# Reading a minibinder's interface with BetI

The target was the transcriptional regulator BetI from *Gordonia paraffinivorans*: MEKSSTGRSTREALLDAGVELIGARGARQASTRAVEDAAGVPHGSIRHHFGGQAGFLAALVEHVFALDVPAPGESPREAIRRWLGPDRTRTQARYELLLLATRDPELRARMVAGRDRFVARLVDSGLPETEARQLVAAVDGLVLDALLRDKDGTGDAYDPARLFDAFPRA

The starting design was a 72-residue minibinder: SAENLSPGQRQALLIAIYFLADEAGVKALEEEGGKLEGETEEERRERRRRIYRKAYEKAKRELKKAYGIPPD

This is the structural model for those sequences.
């Protein structure tokens, strides 16, 4: 595959454009043609590189989770701020893809596997699995709620450490 | 103390504790987990896991004590 002027392959350019379009406008507005246009590539490119829309959506799920996993040295607070700030559109795309997955068993399996990557990262770091699952589920709920309440994308309104404000010290 | 909390309140506090303990583990990696000369990738992963877990468990224990939650 020839790389674009940014050094990305055509395949990667399509995935980036798809995530951006789904996150910014919703899955309904992200037809294969719209994605190809946004990526600046020829009509038919999604069929060529992914075999069609179903293959493209599966690859989008994998792409989003590969990009969202916390970077080495990135704290949970830094990850939440990134997901709600500079990466906000991608976070929105993740929830759009989740809704699509409720109607597509194969896509659903890929969504579950992708979410389990966050749990596995924590378990690999040393957390007991039960604690890791609880933490991931709770953080996911805070991010979802913040997308609804924090229109400016600051992320600071949903600092989990504020839970300690409700509980007196012993 | 935690003794007056509903089951839901106790769960929320524990989740906050796990979150802060994870942050302590990540901070320890930033401070102590840099690559050592001659270290293989596998050796580095094992050392980093130990660094993380030590800090995580210490922070979890201290936070539980601070909020009156018994140890495991």
């Amino acid at each position: 595959m020839e790389k674009s002027s940014t050094g990305r392959s055509t395949r990667e350019a399509l995935l980036d454009a798809g995530v951006e379009l789904i996150g910014a406008r919703g899955a309904r507005q992200a037809s294969t043609r719209a994605v190809e246009d946004a990526a600046g590539v020829p009509h038919g490119s999604i069929r060529h590189h992914f075999g069609g829309q179903a293959g493209f959506l599966a690859a989008l799920v994998e792409h989003v989770f590969a990009l969202d996993v916390p970077a080495p040295g990135e704290s949970p607070r830094e990850a939440i701020r990134r997901w709600l700030g500079p990466d906000r559109t991608r976070t929105q795309a993740r929830y759009e893809l989740l809704l699509l997955a409720t109607r597509d068993p194969e896509l659903r399996a890929r969504m579950v596997a992708g979410r389990d990557r966050f749990v596995a990262r924590l378990v690999d770091s040393g957390l007991p699995e039960t604690e890791a699952r609880q933490l991931v589920a709770a953080v996911d709920g805070l991010v979802l709620d913040a997308l609804l309440r924090d229109k400016d994308g600051t992320g600071d309104a949903y600092d989990p450490a504020r839970l300690f404000d409700a509980f007196p010290r012993a | 103390s935690a003794e007056n909390l509903s089951p839901g309140q106790r769960q929320a506090l524990l989740i906050a504790i796990y979150f802060l303990a994870d942050e302590a583990g990540v901070k320890a990696l930033e401070e102590e987990g840099g690559k050592l000369e001659g270290e293989t990738e596998e050796e580095r992963r094992e050392r980093r896991r130990r660094i993380y877990r030590k800090a995580y468990e210490k922070a979890k224990r201290e936070l539980k004590k601070a909020y009156g939650i018994p140890p495991d």

The structures and the effect of each change were inferred from computation, not measured.

The site on BetI combined hydrophobic surfaces around P76, L135, F164 and F167 with the charged R77, E131 and R169, plus accessible backbone from D124 to G126. The binder met it with two helices. Each step began from the working design, the best variant up to that point. Below, positions up to 72 belong to the binder, and higher ones to the target.

## Step 1: F19→I/Y67→F

Basically, F19→I/Y67→F pushed predicted binding downward. F19, on helix 1, had nestled among target residues including P76, I80 and L135, while Y67, on helix 2, lay against F164 and F167 through R169. The variant had no reliable placement, so the costs of losing a ring and a hydroxyl could not be separated.

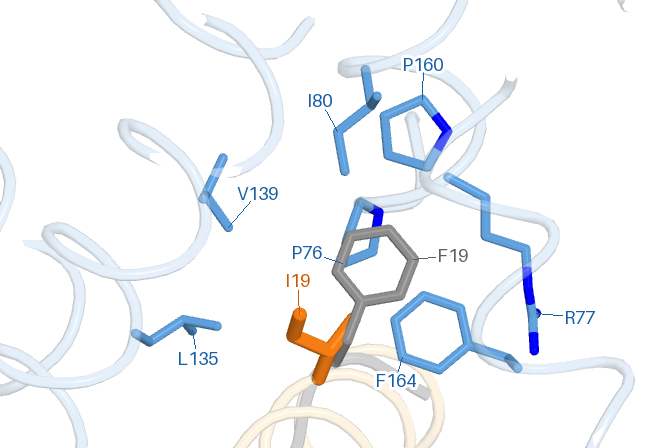
F19→I near target P76, I80 and L135, with the old side chain gray, the new one orange and target residues blue. These views use one predicted model apiece and draw its polar contacts as dashes; the text counts only contacts that most of the models share.

## Step 2: L13→R/Y52→W/L63→Y

L13→R/Y52→W/L63→Y was expected to weaken binding. L13 on helix 1 and L63 on helix 2 had both touched target F164, and Y52 had rested on S125 and L127. Charge or extra bulk may have disturbed these surfaces, though the new complex was too uncertain to tell.

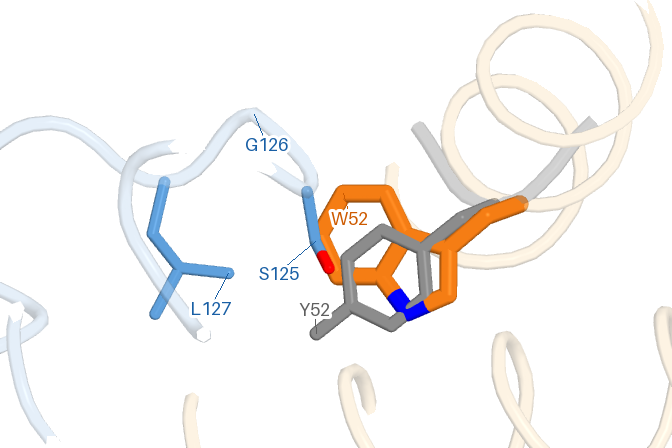
Y52→W beside target S125, G126 and L127.

## Step 3: Y52→H

With Y52→H, predicted binding came out far stronger than for the working design. This helix 2 position gave up its contact with target L127, stayed against S125 and gained a hydrogen bond to the S125 backbone. The smaller ring probably fitted this tight spot more easily. H52 was carried forward.

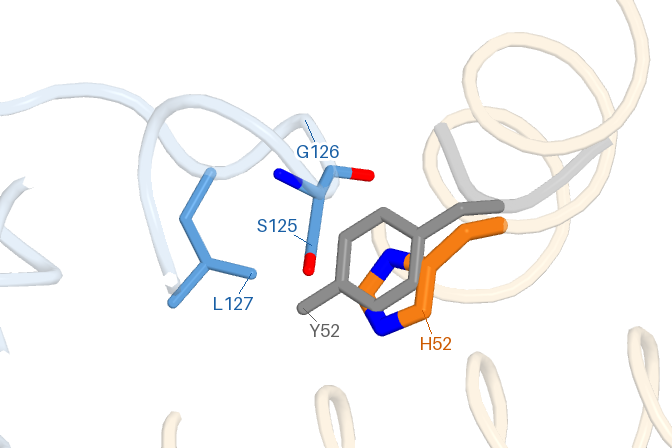
Y52→H beside target S125, G126 and L127.

## Step 4: E23→W

E23→W pushed computed binding sharply downward. On helix 1, E23 had touched target P76 and held R77 through both a salt bridge and a backbone hydrogen bond. Tryptophan is bulky and cannot pair with arginine as an acid does, which may explain why no dependable binding mode emerged.

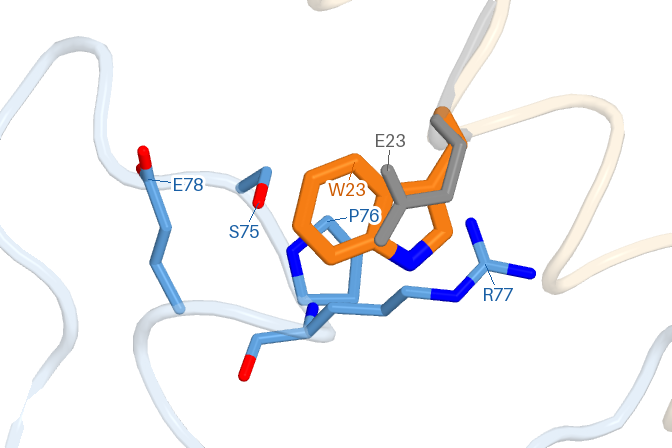
E23→W, overlaid on the earlier design's pose, near target P76, R77 and E78.

## Step 5: Y56→M

Y56→M was expected to weaken binding greatly. The helix 2 tyrosine had laid its ring on target L127 and P128 and hydrogen-bonded to E131. The variant's placement was uncertain, but methionine offers neither a flat ring nor a hydroxyl, so it probably served both roles poorly.

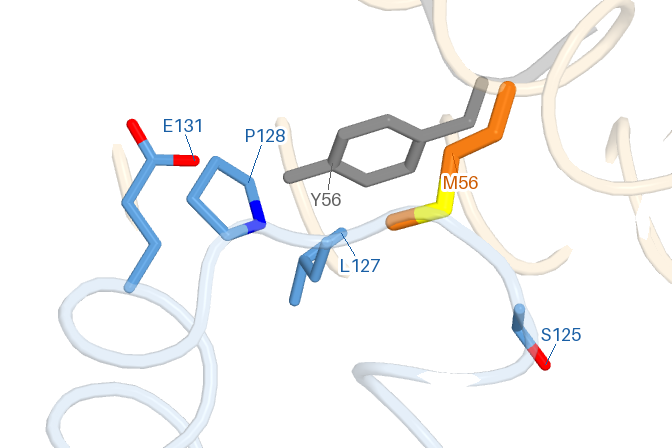
Y56→M near target L127, P128 and E131.

## Step 6: R53→A/Y56→L/E57→L

With R53→A/Y56→L/E57→L, modelled binding came out far weaker, and the complex was poorly defined. On helix 2, R53 had hydrogen-bonded to the backbone of target G126, whereas E57 only grazed P128. Given step 5, losing Y56 could have been enough, although truncating R53 may have contributed.

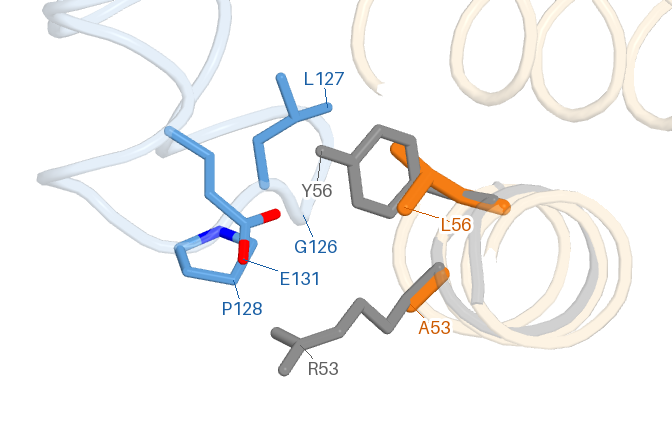
Y56→L and R53→A, overlaid on the earlier design's pose, near target G126, L127, P128 and E131.

## Step 7: A16→L/F19→L/R49→H

Basically, A16→L/F19→L/R49→H moved predicted binding down. On helix 1, L16 traded target F164 for F167, and L19 left R77, I80 and P160 for L163 and F164. On helix 2, H49 kept only the arginine's hydrogen bond to the D124 backbone. Any of these rearrangements could have been responsible.

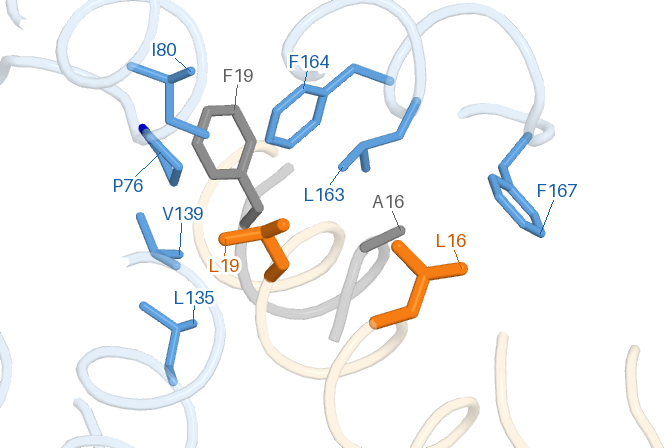
F19→L and A16→L among target P76, L135, L163, F164 and F167.

## Step 8: Q9→M/F19→I

Q9→M/F19→I was expected to weaken binding by a wide margin. M9, on helix 1, touched target F167 as glutamine had, but I19 no longer reached R77 or I80. The shorter, branched side chain probably underfilled that pocket, although its effect was not isolated.

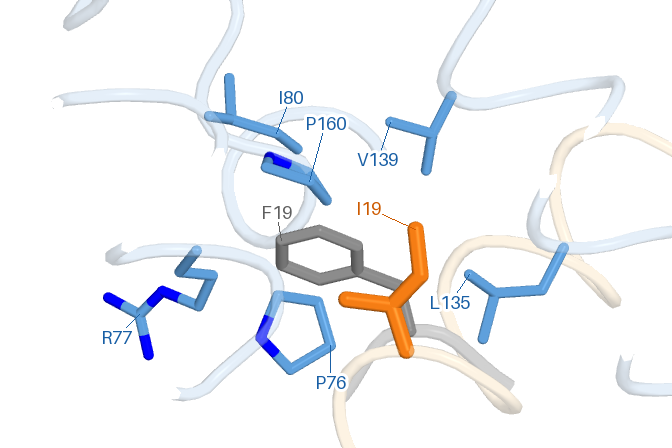
F19→I among target P76, R77, I80 and L135.

## Step 9: F19→L/V26→K

With F19→L/V26→K, computed binding came out weaker than for the working design. L19 lost target R77, I80 and V139. Further along helix 1, K26 left S75 and merely brushed E74 and L122. The binder's E23 also lost its hydrogen bond to R77, suggesting that the disturbance spread to a neighbour.

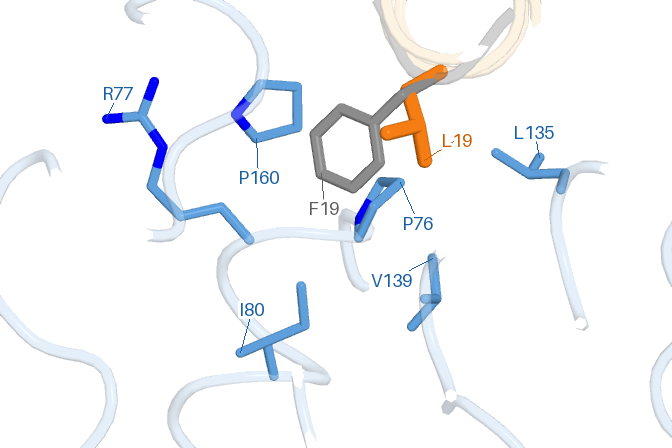
F19→L among target P76, I80, L135 and P160.

## Step 10: L13→V/E23→K

L13→V/E23→K drove predicted binding steeply downward and left no trustworthy arrangement to inspect. Lysine put a positive charge where glutamate had paired with target R77, making repulsion a likely factor. Valine also shortened a side chain that had reached F164 and F167.

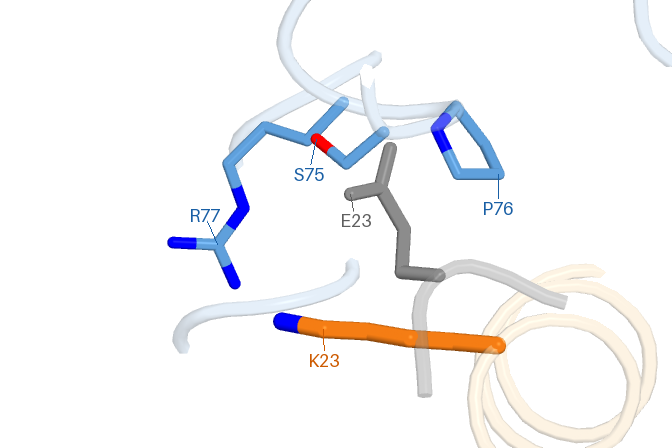
E23→K beside target S75, P76 and R77.

## Step 11: A66→V

A66→V was expected to leave binding about as it was. Near the end of helix 2, valine added contact with target R169 and preserved the backbone-to-backbone hydrogen bond with A170, which needs no particular side chain. The added contact brought no clear benefit, so A66 stayed.

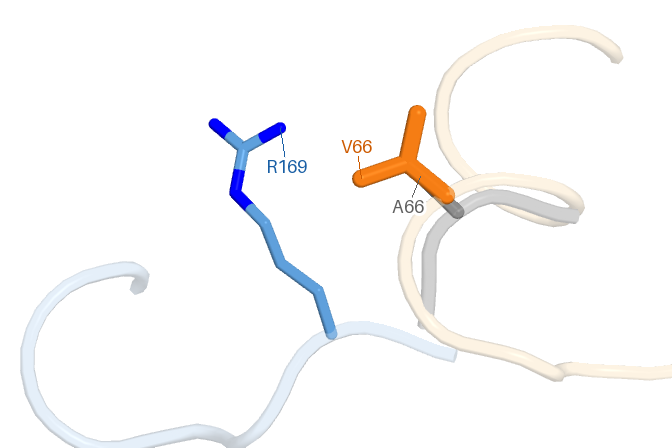
A66→V beside target R169.

## Step 12: L20→E/D22→L/A66→E

With L20→E/D22→L/A66→E, predicted binding came out stronger than for the working design. On helix 1, E20 formed a salt bridge with target R77 and still touched A161 and F164, although it sat near the like-charged D159. L22 replaced an acid in hydrophobic surroundings and added contacts with L122 and L135. E66 paired with R169.

Each substitution plausibly suited its surroundings, but none could be credited alone. All three joined the working design.

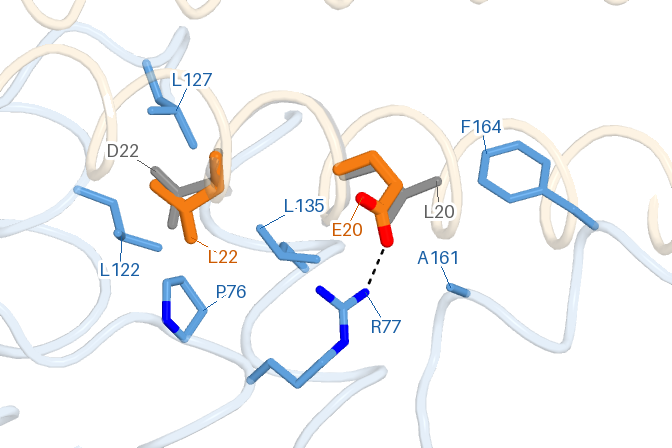
D22→L and L20→E among target R77, L122, L135 and F164.

## Step 13: I15→W

Basically, I15→W pushed modelled binding nowhere. On helix 1, tryptophan kept target Q134 and A138 but lost L135, while the binder's F19 regained a contact with V139. These shifts may have cancelled out, and I15 was retained.

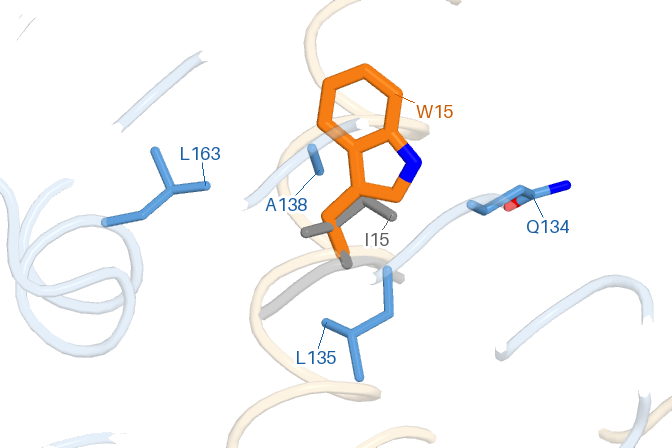
I15→W near target Q134, L135 and A138.

## Step 14: E20→L/V26→K

E20→L/V26→K was expected to weaken binding. Restoring leucine removed position 20's salt bridge with target R77 and its contact with A161, while K26 kept P76 but lost S75. This fitted a useful role for E20, though V26→K had also appeared in step 9 and may have shared the blame.

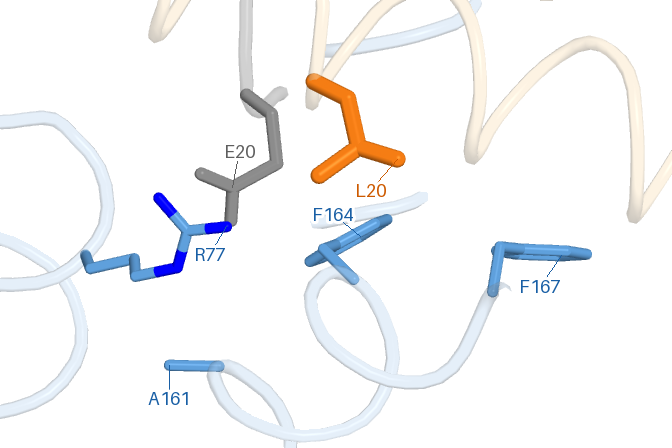
E20→L near target R77, A161 and F164.

## Step 15: I17→V/H52→F

With I17→V/H52→F, computed binding came out stronger, and both substitutions were kept. V17, on helix 1, still touched target F164. F52 gave up histidine's hydrogen bond but lay across S125, G126 and L127.

That hydrogen bond therefore seemed dispensable. One reading of all the position 52 variants was that a compact ring fitted, whereas tyrosine's hydroxyl or tryptophan's bulk did not. V17's share of the gain remained unknown.

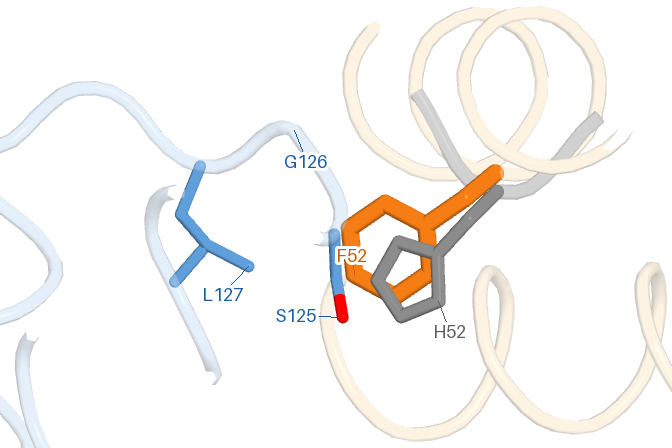
H52→F beside target S125, G126 and L127.

## Step 16: R49→A/R53→Y/E57→H

R49→A/R53→Y/E57→H pushed predicted binding downward. The two helix 2 arginines had donated hydrogen bonds to the target backbone at D124 and G126, and their replacements only skimmed the surface. H57 settled against P128, apparently too little to compensate, and the variant was set aside.

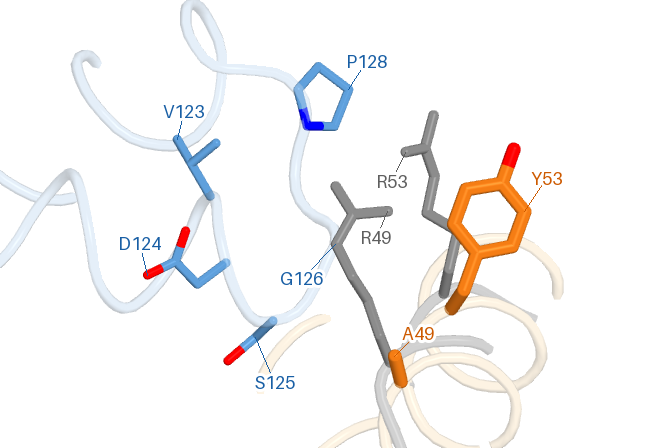
R49→A and R53→Y near target D124, S125, G126 and P128.

## What BetI wants from a binder

The best design came from step 15 and carried I17→V/L20→E/D22→L/Y52→F/A66→E relative to the start. It was predicted to bind far better than the starting design.

Its sequence was: SAENLSPGQRQALLIAVYFEALEAGVKALEEEGGKLEGETEEERRERRRRIFRKAYEKAKRELKKEYGIPPD

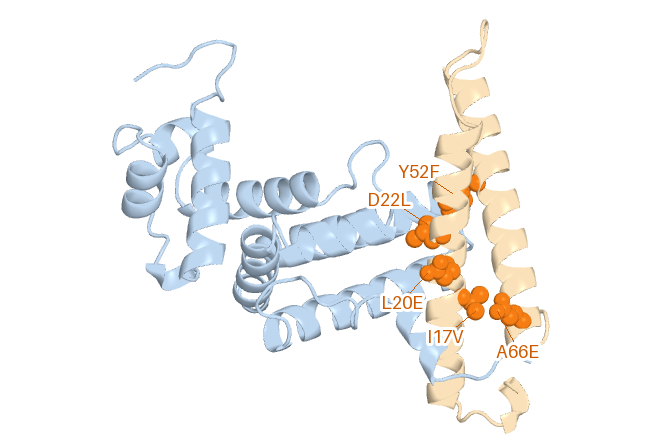
The final complex, with the target pale blue, the binder pale orange and side chains that differ from the start as orange spheres.

On helix 1, the predictions favored phenylalanine at 19, reaching into the target pocket around I80, and glutamate at 23, paired with R77. On helix 2, they favored tyrosine at 56 for L127, P128 and E131, and a compact ring, phenylalanine or histidine, at 52.

Evidence from combined substitutions also supported arginines at 49 and 53 facing the target backbone, leucine at 22 among the target's leucines, and glutamates at 20 and 66 opposite R77 and R169. Hydrophobic side chains at 13, 63 and 67 covered the patch around target F164.

The changes to avoid, by these predictions, were tryptophan or lysine at 23, aliphatic replacements at 19 or 56, and, less certainly, lysine at 26 or losing the arginines at 49 and 53. Extra hydrophobic bulk at 15 or 66 offered no clear gain.